Client: The target is a Glyoxalase/Bleomycin resistance protein/Dioxygenase superfamily protein from Pseudomonadota: MATNPAPADCRMTRSASYFLVDDVFATAEFYRDVLGFTFDEFFGVPPSFVMVQRDDVTIMFRQVRPPRAAVARPNSTIMDETFDTYIHVSNVDQLAAELRAKKADIVEGPVDRIYDMRELLVRDCNGYVIAFGQG

The starting nanobody, numbered sequentially, is: QVQLVESGGGLVQPGGSLRLSCAASGFTFSDLVLNWYRQVPGQGLEWVTSITRDGMKYYADSVKGRFTVSRDNPKSTVSLQMNSLKPEDTGVYYCMAYKHGNGEDQHWGQGTQVTVSS

Folding the sequences together gives this model.
């Protein structure tokens, strides 16, 4: 049997969500203290951008500045039963226990979905909803 | 009614020091992010430093190592210690505060003049 040709050299590997927030300091602290992320430094003058990380997951936040009146616009402000980003996790039940201990705002779950994922939905300090899924 | 009042400005020779203070009223002070900005002649408003609710401190590159921000929650004050002052530090220094999590609702003081001149 002949071997198939090798895949293309460019492989997509990871994604990172990018959210607008009203206070980048407060957001970074929430992700550290409640959701178990870490962050290193802020960027911008004044500081207005941060990346938070946990394991292989990165989320980016940028602070909205006047005169722009817009604030965070989570999908849940438009339609029920939505989320703003999806993170695959290895043990969603253990994460739920961790986040309950940190008094996180658990919107739903863990719950088994018909598409073979077990999911936990958590609202952050900006109203964004993060879905954590285990396959 | 929320108010911020800066003090401690003045005339100083290059290489000298000044300590600015900003008194806040009408806030829950411990909840504030506190900031210093300056208006330098011929330039726009320039961010100088921030101190968060939890006491993390951030500085503009032009002032790192020379300026130190601090807060005194019991006295409802934020301070800016300015050392090794240069003529380019001359300007009107403004205190700005917003409540943690609410960065669009900014409150500004009236400013205090700092002049660095021989």
């Amino acid at each position: 049997m002949a071997t198939n040709p090798a895949p293309a050299d460019c492989r997509m590997t990871r994604s990172a969500s990018y959210f607008l927030v009203d206070d980048v300091f407060a957001t970074a602290e929430f992700y550290r203290d409640v959701l178990g992320f870490t962050f290193d430094e802020f960027f911008g003058v004044p500081p207005s951008f941060v990346m938070v990380q946990r394991d292989d997951v990165t989320i980016m936040f940028r602070q909205v500045r006047p005169p722009r009146a817009a604030v965070a616009r989570p999908n849940s402000t438009i339609m029920d039963e939505t989320f703003d980003t999806y993170i695959h996790v290895s043990n969603v039940d253990q994460l739920a226990a961790e986040l309950r201990a940190k008094k996180a705002d658990i919107v739903e779950g863990p719950v088994d979905r018909i598409y073979d994922m077990r999911e936990l939905l958590v609202r952050d300090c900006n109203g964004y909803v993060i879905a954590f899924g285990q396959g | 009614q929320v108010q911020l009042v800066e003090s401690g400005g003045g005339l100083v020779q290059p290489g000298g020091s000044l300590r600015l203070s900003c008194a806040a009223s009408g806030f829950t002070f411990s909840d504030l992010v506190l900031n210093w900005y300056r208006q330098v002649p011929g330039q726009g408003l320039e961010w100088v430093t921030s101190i968060t609710r939890d006491g993390m401190k951030y500085y503009a590159d032009s002032v790192k190592g020379r300026f130190t921000v601090s807060r005194d929650n019991p006295k409802s004050t934020v301070s800016l210690q300015m050392n090794s002052l240069k003529p380019e530090d001359t300007g009107v220094y403004y205190c700005m505060a917003y409540k943690h999590g609410n960065g669009e609702d900014q409150h500004w003081g009236q400013g205090t003049q700092v002049t660095v001149s021989s």

Consultant: Every complex here is a computed model, so the outcomes are predictions too, not measurements.

Client: The first round changes the binder's Y to P at position 58 in CDR2 and G to V at position 101 in CDR3. What happens?

Consultant: The pair is expected to hurt badly. In the starting design, our reference, Y58 rests against the target's F25, F42 and P47, and the G101 backbone hydrogen-bonds to target D23. The variant has no reliable pose, and the two effects cannot be separated.

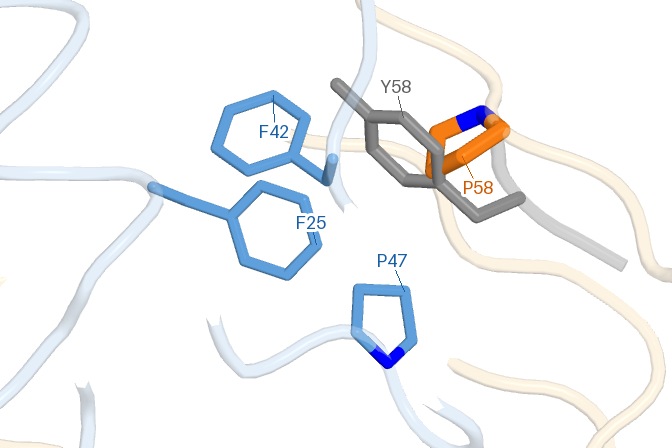
Y to P at position 58 beside target F25, F42 and P47, with the old side chain gray, the new one orange and target residues blue. The close-ups each come from a single predicted structure, whose polar contacts are dashed; some don't hold up in repeat predictions, and the text doesn't count them.

Client: What about E to T at position 104, in CDR3?

Consultant: That is expected to help, and it becomes the reference. E104 makes a backbone hydrogen bond to target D22 but brings a like charge close to it. Threonine keeps that bond and adds another, probably replacing repulsion with a suitable polar partner.

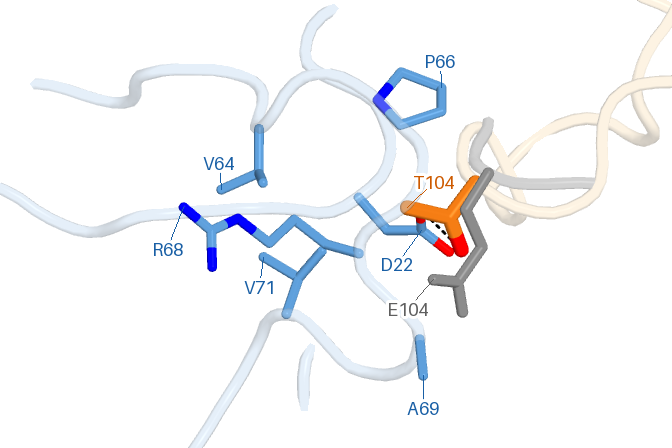
E to T at position 104, near target D22, P66 and R68.

Client: And Q to F at position 106, further along CDR3?

Consultant: It is expected to hurt severely. Q106 lies against target P66, whereas the phenylalanine variant cannot be placed with confidence. A rigid, nonpolar ring may fit poorly here.

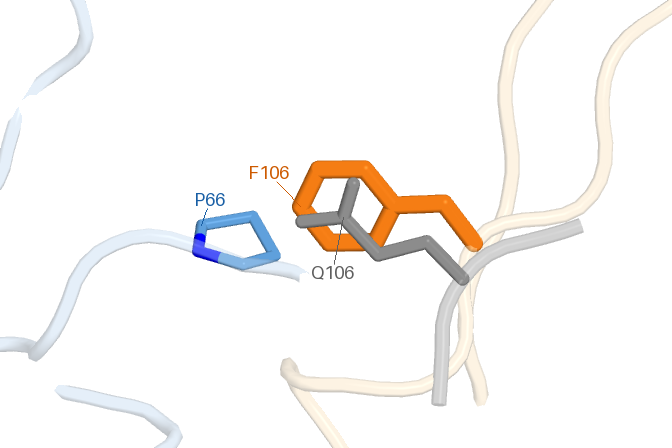
Q to F at position 106, beside target P66.

Client: Next come Y to L at position 58 and G to A at position 101.

Consultant: Together they are expected to hurt greatly. Tyrosine's packing on the target's hydrophobic patch and glycine's bond to target D23 are both at stake, but no dependable pose shows which matters.

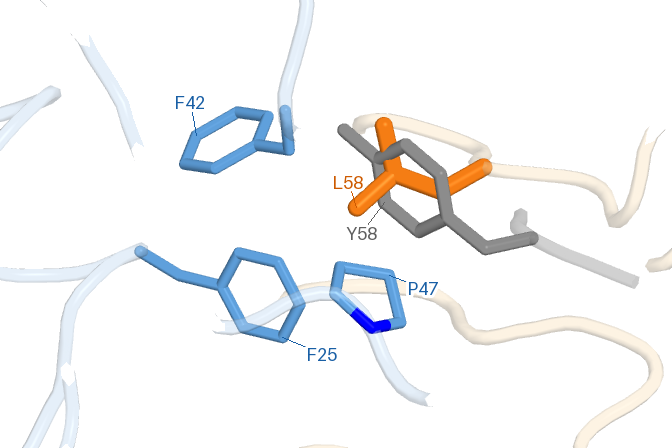
Y to L at position 58, with target F25, F42 and P47.

Client: How about V to G at position 33, in CDR1, with G to D at position 103, in CDR3?

Consultant: They are expected to make little difference, so the reference stays. V33's contact with target F25 and G103's backbone bonds to target D22 disappear, and the binder shifts, also losing G101's bond to target D23. New packing may compensate: binder Y37, L45 and R53 meet target P66, P67 and E29, respectively.

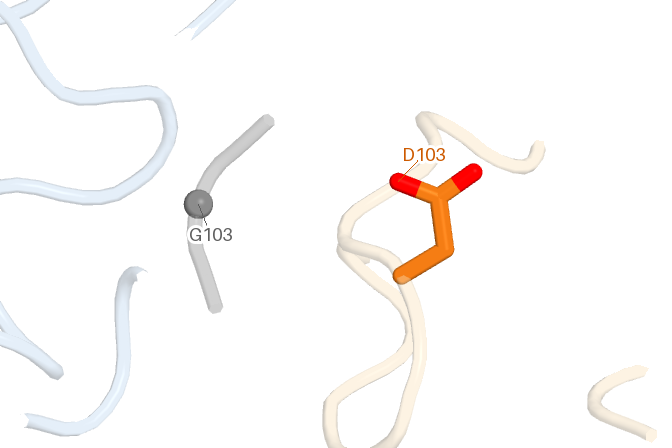
G to D at position 103, with the old binder laid onto the new pose.

Client: What does G to R at position 101 do alone?

Consultant: It is expected to hurt a great deal. The backbone bond to target D23 survives, and arginine adds a contact with target C125, so the contacts don't explain the loss. The loop may need glycine's small size or flexibility here.

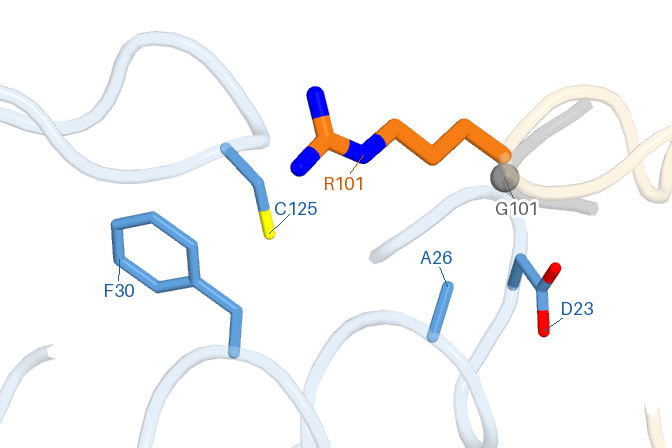
G to R at position 101, among target D23, A26, F30 and C125.

Client: And Y to F at position 98, in CDR3?

Consultant: This mutation is expected to hurt. Tyrosine sits against target D23, while phenylalanine contacts target F25 instead. Only the hydroxyl is removed, which suggests that a polar tip suits this acidic spot.

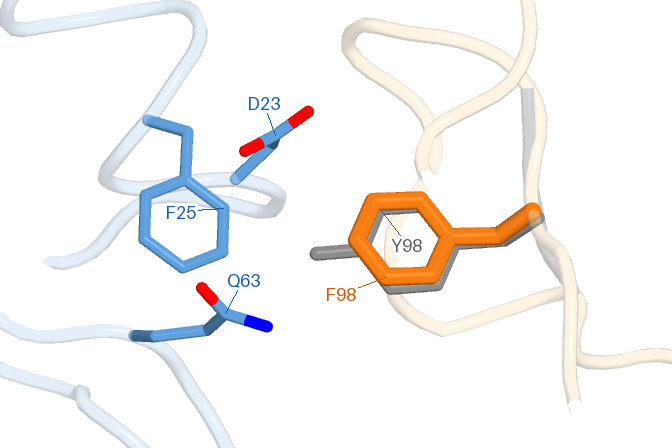
Y to F at position 98, near target D23, F25 and Q63.

Client: The next round pairs G to S at position 103 with Q to L at position 106.

Consultant: That is expected to hurt substantially. G103 bonds to target D22 and Q106 touches target P66, but the variant finds no convincing pose. This echoes the earlier hydrophobic replacement of Q106, although serine may contribute.

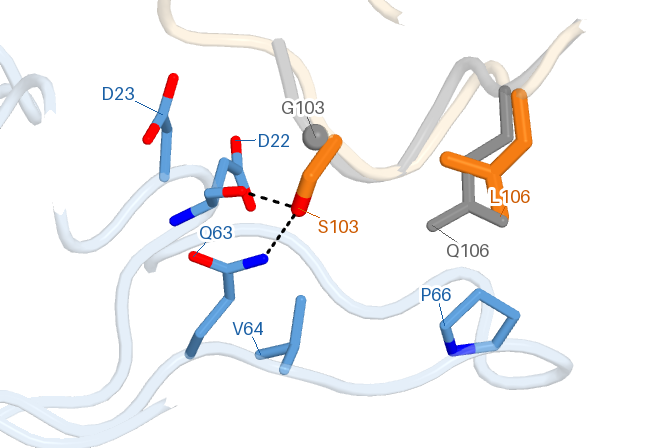
G to S at position 103 and Q to L at position 106, near target D22, Q63 and P66.

Client: What about G to V at position 103?

Consultant: Valine is expected to hurt. It leans on target D22 and Q63, but glycine's backbone bonds to D22 vanish, as does binder Q106's contact with target P66. Nonpolar packing seems a poor trade for those bonds.

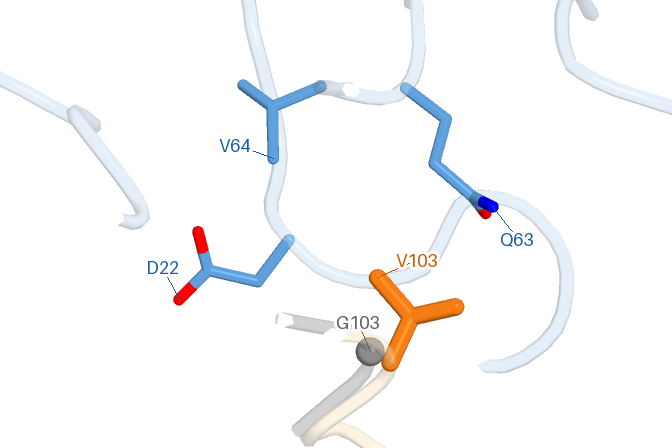
G to V at position 103, beside target D22, Q63 and V64.

Client: Now take Y to F at position 58, with H to S at position 100 in CDR3.

Consultant: These are expected to help, and both enter the reference. F58 keeps tyrosine's contacts with target F25, F42 and P47, so the hydroxyl looks dispensable. H100 rests on target A26, whereas serine only grazes D23, A26 and E29. Binder M56 also gains contact with target F42. Neither mutation can be credited alone.

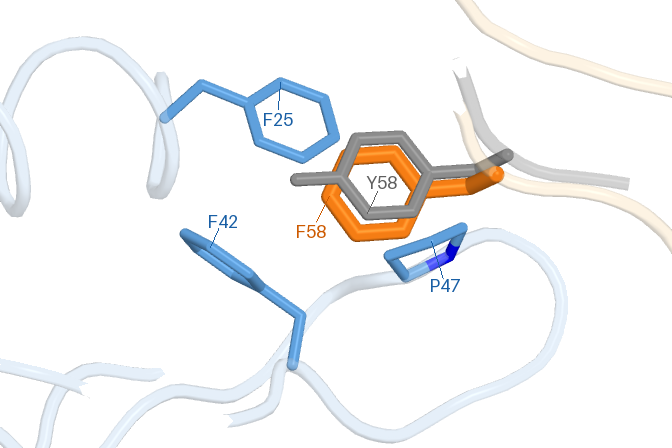
Y to F at position 58, against target F25, F42 and P47.

Client: What of N to P at position 102 and T to E at position 104, both in CDR3?

Consultant: They are expected to hurt sharply. N102 only brushes target D22 and D23, while T104 hydrogen-bonds to D22. The variant's placement is uncertain, but glutamate plausibly restores the repulsion, and proline may distort the loop.

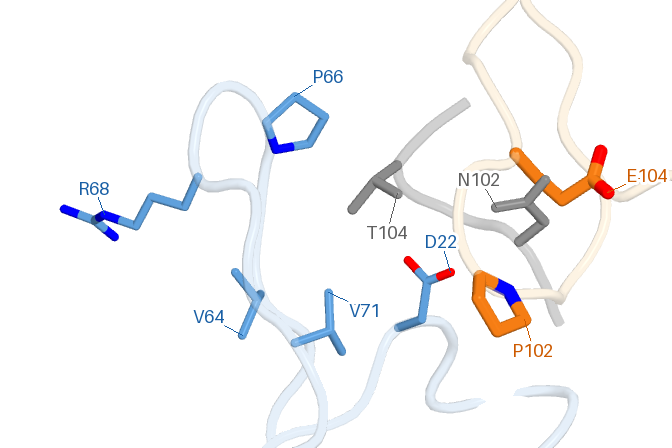
T to E at position 104 and N to P at position 102, laid onto the earlier pose near target D22, P66 and R68.

Client: And G to I at position 101 with N to R at position 102?

Consultant: This round is expected to hurt heavily. No trustworthy pose shows what becomes of G101's bond to target D23 or N102's light contacts. The result fits a need for glycine at 101, without clearing the arginine.

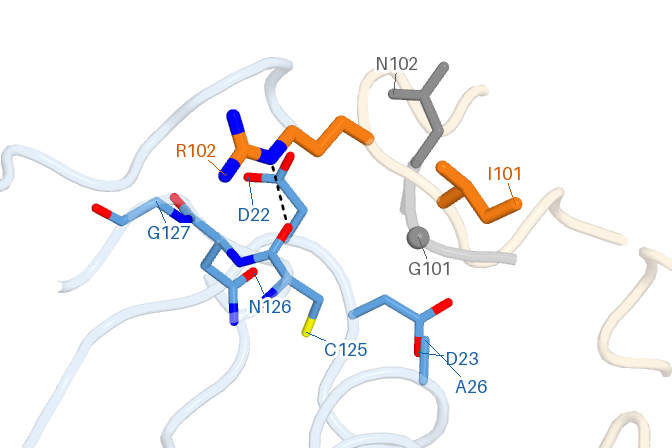
G to I at position 101 and N to R at position 102, near target D22, D23 and C125.

Client: Next are F to L at position 58 and, in CDR3, K to R at position 99.

Consultant: They are expected to leave binding about the same, and the reference holds. Leucine covers the same target F25, F42 and P47, and arginine, like lysine, merely skims target D23. Binder S50 gains contact with target F25, while framework W47 loses target V45. Position 58 apparently need not be aromatic, which casts suspicion on alanine at 101 in the earlier leucine round.

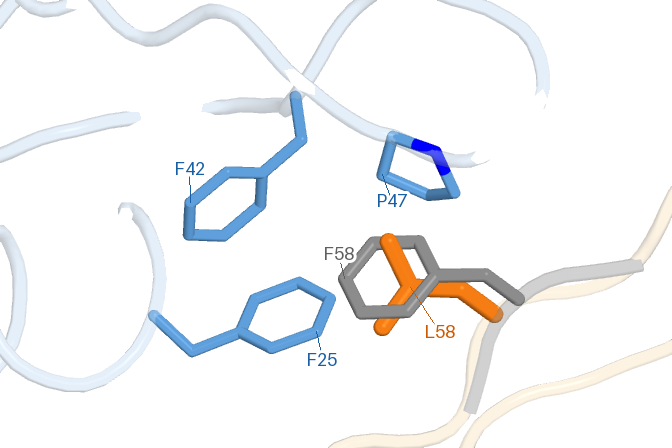
F to L at position 58, with target F25, F42 and P47.

Client: How does M to S at position 56, in CDR2, fare?

Consultant: It is expected to hurt. Methionine reaches target F39 and F42, while serine makes no lasting contact, probably being too short and polar for those rings. Binder D54 also stops packing against target E29.

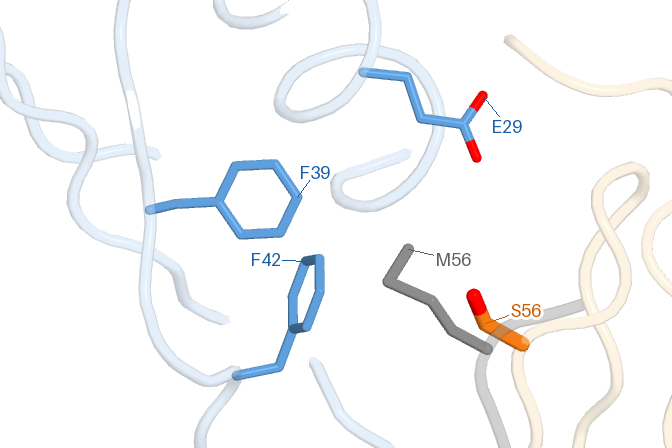
M to S at position 56, near target E29, F39 and F42.

Client: What about Y to D at position 98 with T to S at position 104?

Consultant: The combination is expected to hurt badly. Y98 contacts target D23 and T104 bonds to target D22, but the variant has no credible pose. Another acid near those aspartates may be repelled, though losing threonine's methyl could also matter.

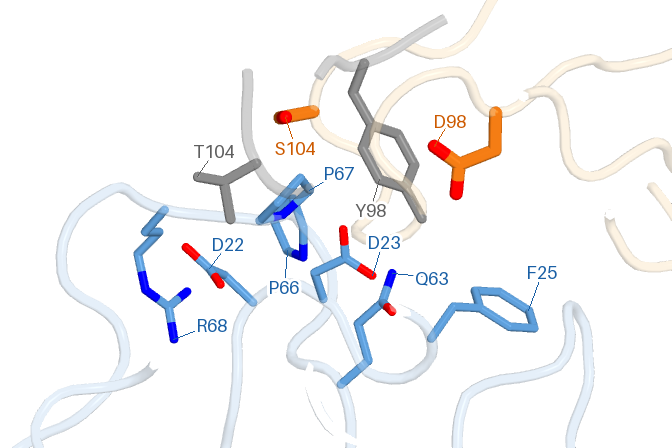
Y to D at position 98 and T to S at position 104, near target D22, D23, F25 and P67.

Client: And F to M at position 58 with G to L at position 101?

Consultant: These are expected to hurt severely. Without a reliable pose, F58's hydrophobic packing and G101's bond to target D23 cannot be traced. Losing glycine is the likelier cause, since every variant replacing it fares far worse.

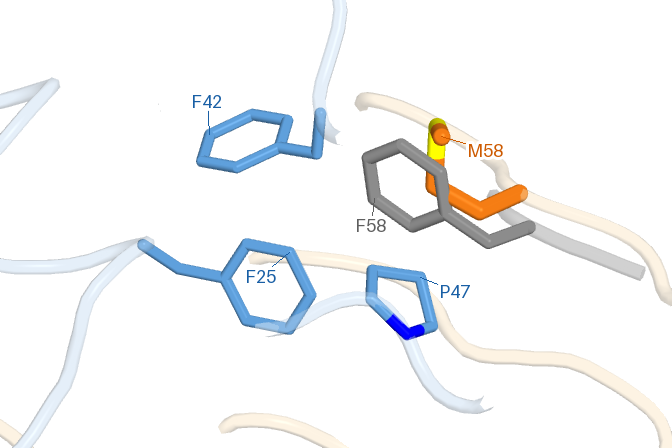
F to M at position 58, beside target F25, F42 and P47.

Client: What happens with D to S at position 54, in CDR2, and G to R at position 103?

Consultant: They are expected to help greatly, and both join the reference. D54 forms a salt bridge with target R32 but sits near the target's acidic E29 and D33. Serine instead hydrogen-bonds to E29 and R32. R103 keeps a backbone bond to target D22, adds a salt bridge with it, bonds to the target backbone at D22 and V64, and lies against Q63 and P67.

Elsewhere, binder T52 gains a hydrogen bond to target E29 as R53 loses its salt bridge there. Binder S50 and T104 pick up target F25 and P67, respectively, and Q106 leaves target P66. Better charge matching probably explains the gain, though neither mutation is isolated.

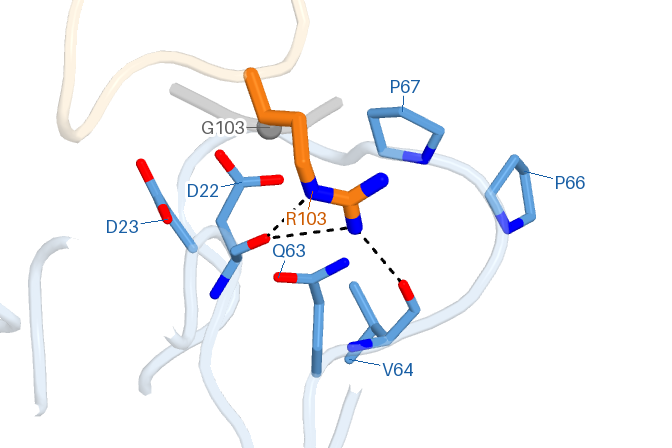
G to R at position 103, among target D22, Q63, V64 and P67.

Client: Which design is best overall?

Consultant: That one, with a confidently modelled interface and predicted binding far better than the start. It carries S54, F58, S100, R103 and T104: QVQLVESGGGLVQPGGSLRLSCAASGFTFSDLVLNWYRQVPGQGLEWVTSITRSGMKFYADSVKGRFTVSRDNPKSTVSLQMNSLKPEDTGVYYCMAYKSGNRTDQHWGQGTQVTVSS

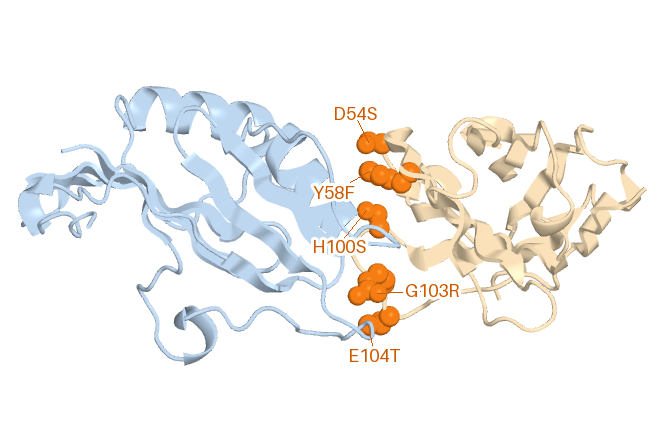
The whole final complex, with the target pale blue, the binder pale orange and side chains that differ from the start as orange spheres.

Client: So what does this target want from a binder?

Consultant: The predictions favor hydrophobic cover for the target's F25, F39, F42 and V45 to P47. The binder supplies it through V33, W47, a long nonpolar side chain at 56, and phenylalanine or perhaps leucine at 58, with S50 and T52 alongside.

Around the target's acidic D22, D23 and E29, they favor hydrogen-bond donors and well-placed positive charge: threonine at 52 and 104, tyrosine at 98, and serine at 54 together with arginine at 103. They argue against replacing the binder's G101, and against glutamate at 104, valine at 103, serine at 56 or a bulky hydrophobic residue at 106.